# Sequence edits to a minibinder against a response regulator receiver domain

The starting design was an 85-residue minibinder that lay with its β-strands against helices and loops of the target, a response regulator receiver domain-containing protein from Pseudomonadota. All structures were computed, and the effect of each edit was inferred from the modelled interface rather than measured.

Target sequence: MPMDASPNHVARLTGKRVLVVEDEALVSMLIEDELRDAGAEVVGPAISVDDALRLVETAATAGGISAAVLDINLDGQHVAPVADQLAALNVPFLFATGYGANYDVGGHGAVPVVQKPFDLEQLVATVEALACASTRR

Starting design: PLQVYALVRDGILLEQVTDKKGNKYRVTEDVKVDESLDILPIPESVVLRMAELIGSESVYEQLSKMKLKRSKSGKSYYLVGEINQ

Predicted complex (target, then binder):
Amino acid sequence: MPMDASPNHVARLTGKRVLVVEDEALVSMLIEDELRDAGAEVVGPAISVDDALRLVETAATAGGISAAVLDINLDGQHVAPVADQLAALNVPFLFATGYGANYDVGGHGAVPVVQKPFDLEQLVATVEALACASTRR
Amino acid sequence: PLQVYALVRDGILLEQVTDKKGNKYRVTEDVKVDESLDILPIPESVVLRMAELIGSESVYEQLSKMKLKRSKSGKSYYLVGEINQ
Repeated sequence: MPMDASPNHVARLTGKRVLVVEDEALVSMLIEDELRDAGAEVVGPAISVDDALRLVETAATAGGISAAVLDINLDGQHVAPVADQLAALNVPFLFATGYGANYDVGGHGAVPVVQKPFDLEQLVATVEALACASTRR
Repeated sequence: PLQVYALVRDGILLEQVTDKKGNKYRVTEDVKVDESLDILPIPESVVLRMAELIGSESVYEQLSKMKLKRSKSGKSYYLVGEINQ
């Protein structure tokens, strides 16, 4: 029996490993839950820049990272070092931002930005686009 | 506006409201869920507790009208939204 063969019917992030950098536990759980529902393996979550840098380094030797969600608002910490490391590893990422979208993202102005409170379906779709686009290298 | 996040999974509800100043108000509660439902209201006890934490009748009124929706997998219910004040 033919299934509805739309690519969106299949778990959209199966086989993808997604880093989540978010210091707010409930926000992180919502992101993780939606990503896992889409088939992803969640790396982290990381609650600080230092934690995220360690996870990126560890993951590089353990299957890599397909895409990352980086909260700009890490309790006063600058997320740019994490973005720099991910860029150096050719790992695509997006920024999540809260009230007042005037955050300095370093040299990463072309990176997608999702404003909180975000539509979780839109977040997953953006992650999927990032993670799947890497297959065109 | 105030950011509203809620998640129900494995019989536990977590809710957070964040105001413009970055203050965060959190409630956690055990909940019994009829899993045949696609939409859940925020439990009245949670709405009341959150309104008391924030000190706002308007928060009570607005949260009372909000609903969590079932995730695509059916394993959780969530709400991501905003309220005024």

Binder residues Y5, L7, L14 and Y78 covered a hydrophobic patch formed by target L26, V27, M29 and L30. Beside it, binder P1, Q3, Y78, V80 and E82 rested against a surface made up of target Y99, P117 and L120. Polar contacts bordered these areas: binder Q16, K24 and R26 met target E24, binder R9 and S76 met D33, binder S73 met D37, and binder K72 paired with E121 while lying near the like charge of target R12.

## 1. Y78D

With Y78D, the predicted interface was better than that of the starting design. The binder's strand tyrosine had packed against target L30 and L120. The aspartate kept only the L30 contact and brought a negative charge close to target E34. Both differences would normally be unfavorable, so the contacts did not explain the gain. Y78D was carried forward.

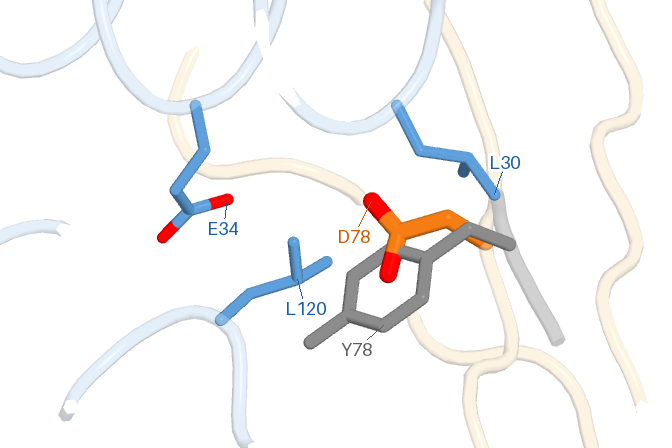
Y78D with target L30, E34 and L120; in all close-ups the old side chain is gray, the new one orange and the target's residues blue. Each close-up shows one of several predicted models, with close polar atoms joined by dashes; the description keeps to bonds found in a majority of the models.

## 2. L7I

Carrying L7I, the modelled complex appeared far less stable than with the best design so far. Leucine and isoleucine both touched target L26, M29 and L30 from the binder's first strand, so no lost partner accounted for the drop. Isoleucine branches closer to the backbone and may have fitted the patch less well. L7 was retained.

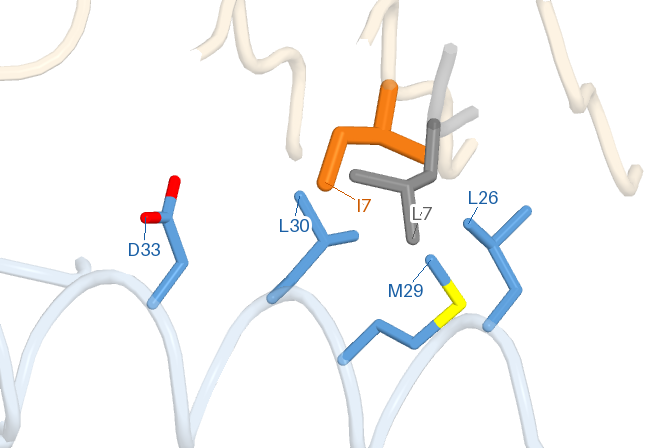
L7I with target L26, M29, L30 and D33.

## 3. E82D

E82D sharply decreased the binder's predicted affinity and was discarded. The strand glutamate had lain against target P117, whereas the aspartate variant could not be placed on the target with confidence. Since the charge was unchanged, the extra reach of glutamate may have mattered.

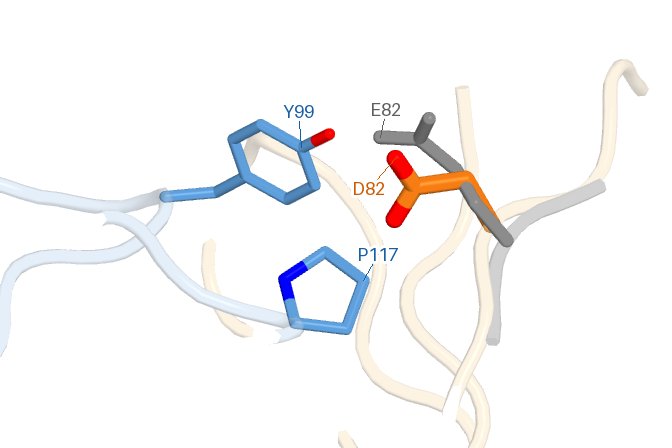
E82D, overlaid on the earlier design's pose, with target Y99 and P117.

## 4. S76R

The interface computed for S76R was better than that of the best design so far. By this stage the binder's loop serine only grazed target D33. Arginine packed against D33 and formed salt bridges with D33, E34 and D37. A long, positive side chain suits this cluster of acids, which probably explained the improvement. S76R joined Y78D.

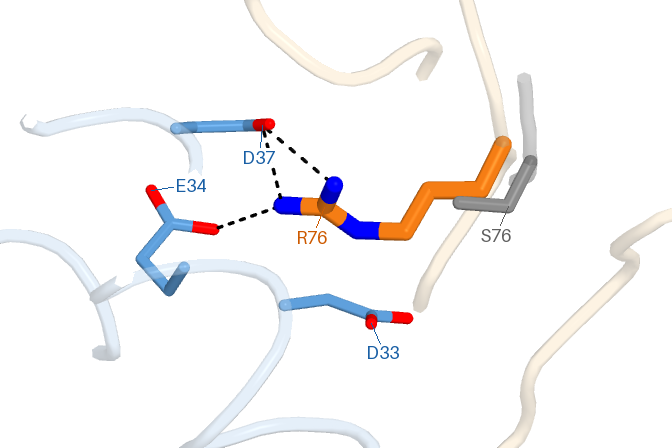
S76R with target D33, E34 and D37.

## 5. K24Y

With K24Y, the complex was predicted to be much less stable. The lysine, on the binder's third strand, had packed against target E24 and formed a salt bridge with it. Tyrosine hardly reached that glutamate, suggesting that the cost came from losing a polar contact without replacing it. The edit was not kept.

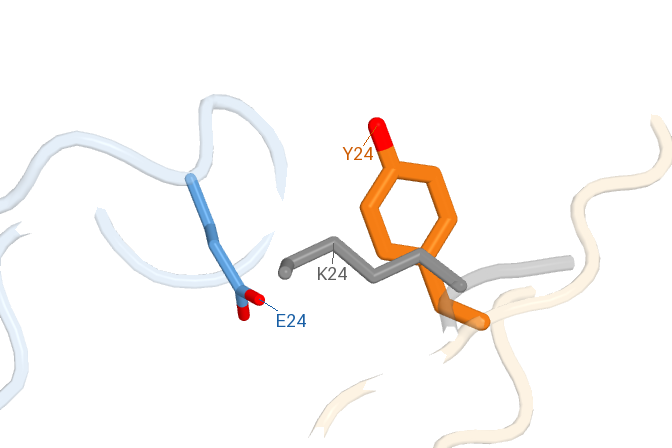
Binder K24Y with target E24.

## 6. K24F+G81V

K24F+G81V greatly reduced the expected affinity, and neither edit was adopted. No reliable binding arrangement emerged. Phenylalanine could offer target E24 neither a charge nor a hydrogen bond, while valine added bulk where a strand glycine had only brushed target P117. Either edit could have been responsible.

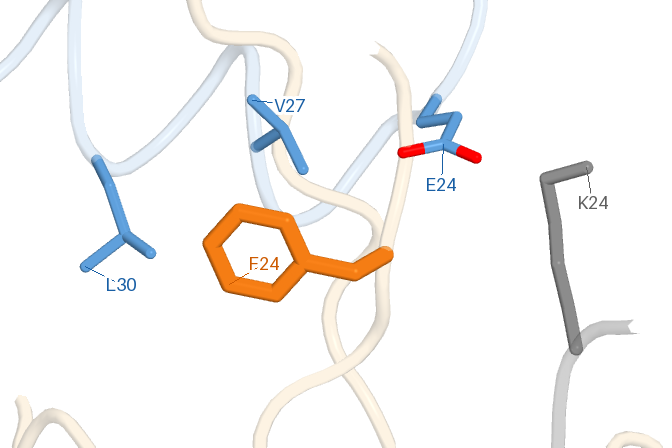
Binder K24F, overlaid on the earlier design's pose, with target E24, V27 and L30.

## 7. E15M+R76S

For E15M+R76S, the predicted interface was far worse than that of the best design so far, and the binder's placement was uncertain. The return to serine removed the charge that had paired with target D33, E34 and D37. However, earlier designs had docked with S76, so E15M may also have contributed, although binder E15 had made only marginal contact with target L26. Both edits were dropped.

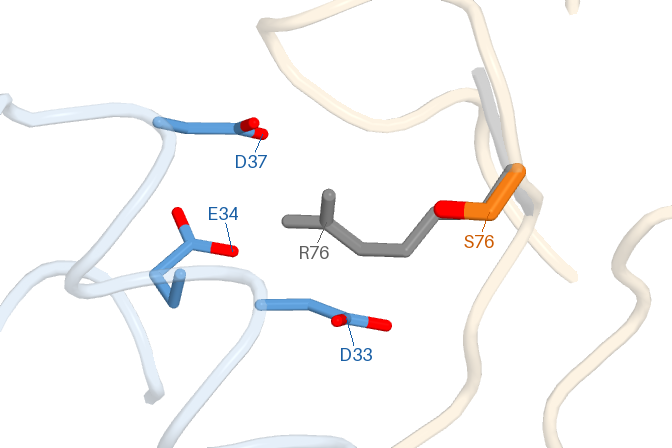
R76S, overlaid on the earlier design's pose, with target D33, E34 and D37.

## 8. R9M+L14V

The modelled complex carrying R9M+L14V appeared far less stable and had no well-defined arrangement. Methionine could not reproduce the salt bridge from binder R9 to target D33, and valine shortened a side chain that had rested on target L26 and M29. The two effects could not be separated, and the pair was set aside.

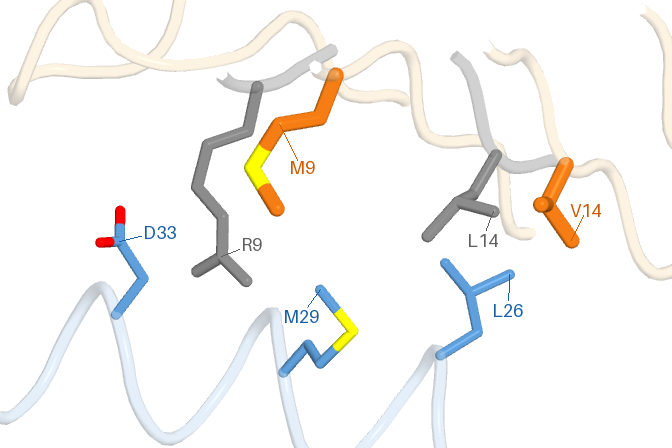
R9M+L14V with target L26, M29 and D33.

## 9. E15L

E15L caused a large fall in predicted affinity and left the binder without a dependable position on the target. The slight contact between binder E15 and target L26 did not explain so large an effect. As with methionine in design 7, a hydrophobic residue had replaced the glutamate, which may have had an indirect role in the binder's second strand. E15 stayed in place.

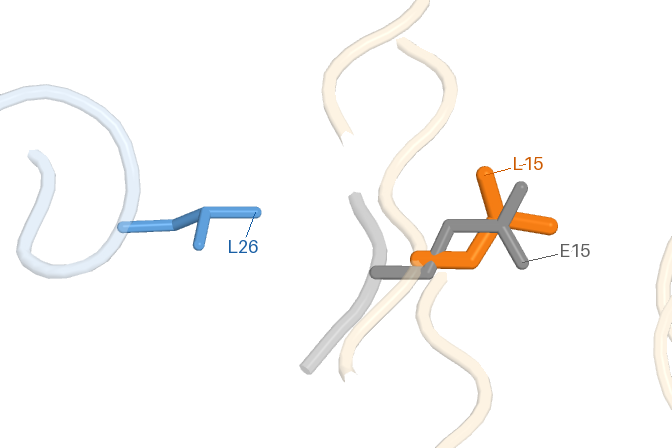
E15L with target L26.

## 10. P1Q

P1Q gave a worse computed interface than the best design so far. The binder's terminal proline had packed against target Y99 and made a backbone hydrogen bond to it. Glutamine held no consistent target contact, and new packing between binder S73 and target D37 apparently did not compensate. The rigid proline ring may have been a better partner for the aromatic side chain, and it was retained.

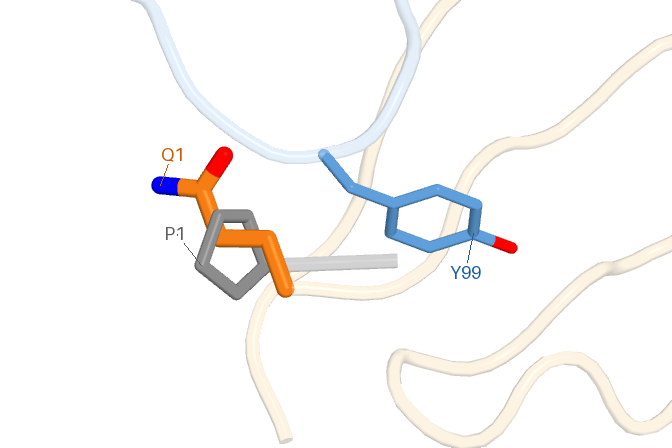
P1Q with target Y99.

## 11. K24S+D78Y

Carrying K24S+D78Y, the complex was predicted to be far less stable, with no trustworthy binding geometry. Serine removed the charge that had paired with target E24. Tyrosine replaced the aspartate beside target L30 and E34, undoing the edit favored in design 1. This design alone could not assign the loss to either edit, and it was not pursued.

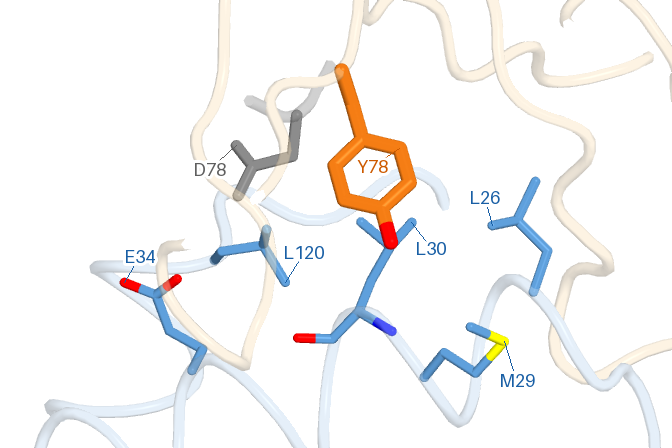
D78Y, overlaid on the earlier design's pose, with target L26, M29, L30, E34 and L120.

## 12. R9Q

R9Q decreased the binder's expected affinity. Arginine had formed a salt bridge from the first strand to target D33, which the shorter, neutral glutamine scarcely contacted. This suggested that the charge pair was useful even with binder R76 engaging the same aspartate. R9 was kept.

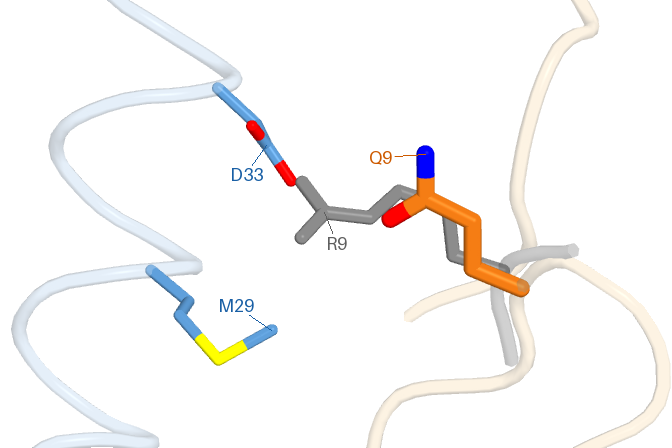
R9Q with target M29 and D33.

## 13. Y5W

With Y5W, the modelled interface improved on that of the best design so far. Tyrosine had packed against target L26, V27, L30 and P117. Tryptophan kept these contacts and also reached K116 and F118, so its larger ring probably filled the space between the target's helix and loop more completely. Elsewhere, binder P1 lost its backbone hydrogen bond to target Y99, and binder K72 no longer lay near target R12. Y5W was carried forward with S76R and Y78D.

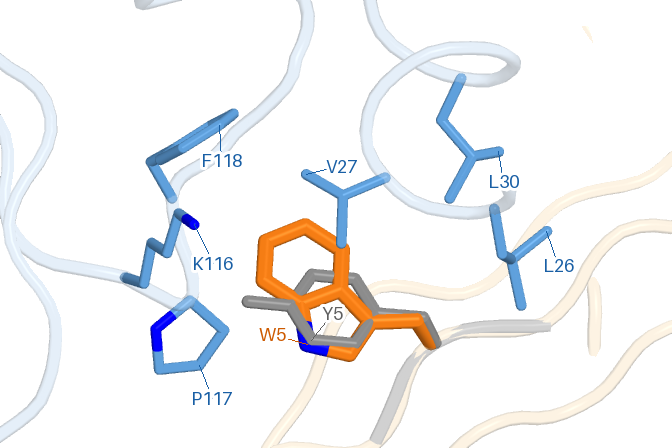
Y5W with target L26, V27, L30, K116, P117 and F118.

## 14. E15K+Q16F

E15K+Q16F made the predicted complex much less stable. Lysine reversed the charge at binder position 15 and, like glutamate, only skimmed target L26. Q16 had lightly touched target E24 and L26, whereas phenylalanine packed against E24 and V27, placing a nonpolar ring beside an acid. Binder K24 lost its packing on E24, while binder K75 gained a salt bridge with target D37. Crowding around E24 or the charge reversal could have caused the drop, and neither edit was kept.

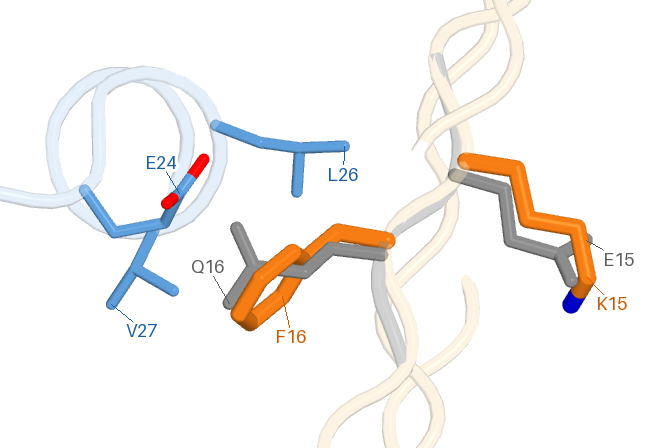
E15K+Q16F with target E24, L26 and V27.

## 15. V80T

V80T markedly lowered the computed affinity. The binder's strand valine had packed against target P117 and L120. Threonine kept the L120 contact and hydrogen-bonded to the backbone of target F118, but no longer packed on P117. The two side chains are similar in shape, so nonpolar contact seemed more valuable here than the added hydrogen bond. V80 was retained.

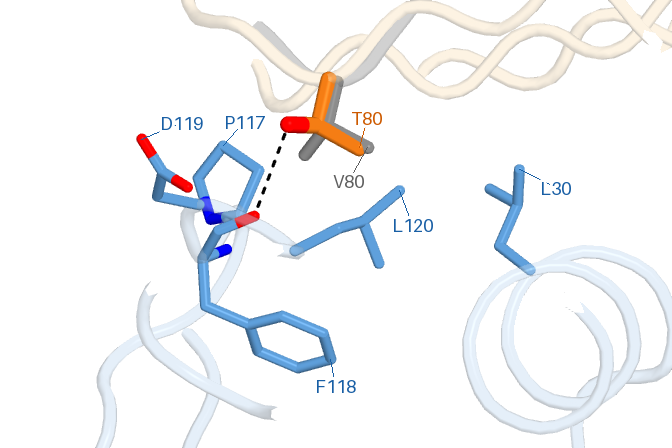
V80T with target L30, P117, F118, D119 and L120.

## 16. K24S+L53Q

The predicted interface for K24S+L53Q was better than that of the best design so far. Serine replaced the lysine's packing and salt bridge with a hydrogen bond to target E24, preserving a polar link that tyrosine had not. Position 53, in a binder helix, made no lasting target contact as either residue. The contacts did not explain the gain, and neither edit could be credited alone. The result did show that S24 could be accommodated, despite design 11. Both edits were carried forward.

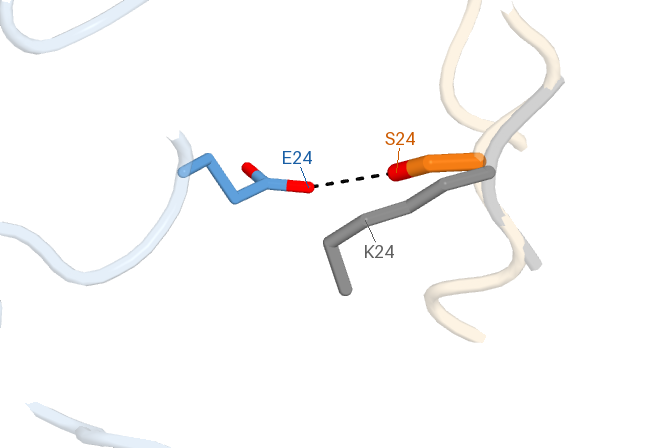
Binder K24S with target E24.

## 17. Q16W

With Q16W, the modelled complex appeared far less stable, and the binder could not be positioned reliably. In the best design so far, Q16 hydrogen-bonded to target E24. As with phenylalanine in design 14, a bulky aromatic residue may have been poorly suited to this polar edge. The edit was discarded.

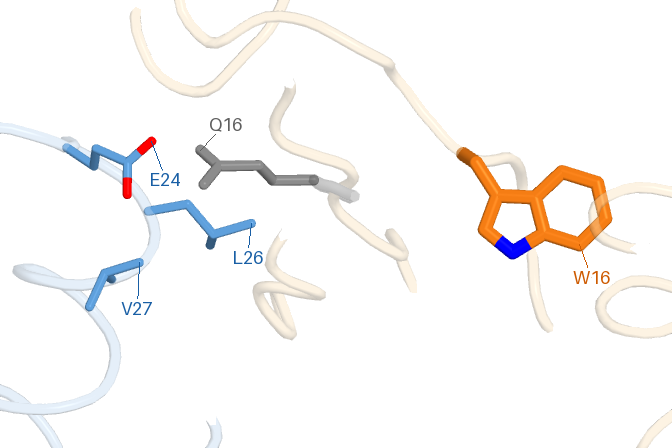
Q16W, overlaid on the earlier design's pose, with target E24, L26 and V27.

## Final design and target preferences

The best design overall was design 16, which carried Y5W+K24S+L53Q+S76R+Y78D. Its interface was predicted with confidence and was far better than that of the starting design.

Final sequence: PLQVWALVRDGILLEQVTDKKGNSYRVTEDVKVDESLDILPIPESVVLRMAEQIGSESVYEQLSKMKLKRSKSGKRYDLVGEINQ

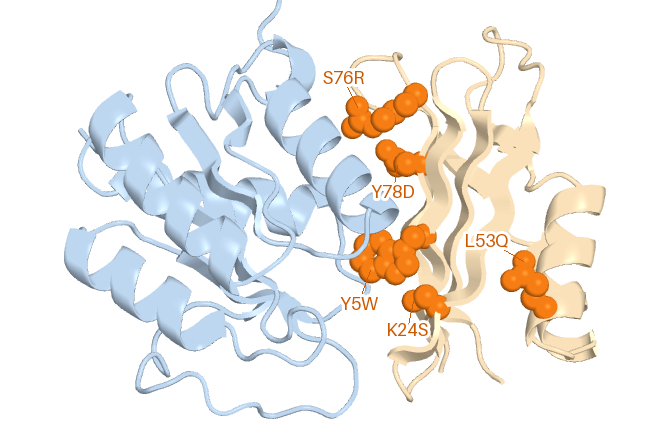
The final complex, with the target pale blue, the binder pale orange and the side chains that differ from the start as orange spheres.

The predictions favored a closely fitted hydrophobic center. Binder W5 spanned target L26, V27, L30 and the K116–F118 loop, with binder L7 and L14 over L26 and M29, and binder V80 on P117 and L120. Beside target Y99, proline was preferred to glutamine at binder position 1, and glutamate to aspartate at position 82.

At the acidic rim, the predictions favored arginine at binder position 9, facing target D33, and at position 76, facing D33, E34 and D37. Target E24 was best met by polar partners, here binder Q16, S24 and R26. Binder D78 and E15 were also favored, although their contacts did not reveal why.

The predictions argued against aromatic residues at binder positions 16 and 24, removal of either arginine's charge, and replacement of E15, though some of this evidence came from paired edits. Chemical similarity offered little protection, as L7I, V80T and E82D each carried a large predicted penalty.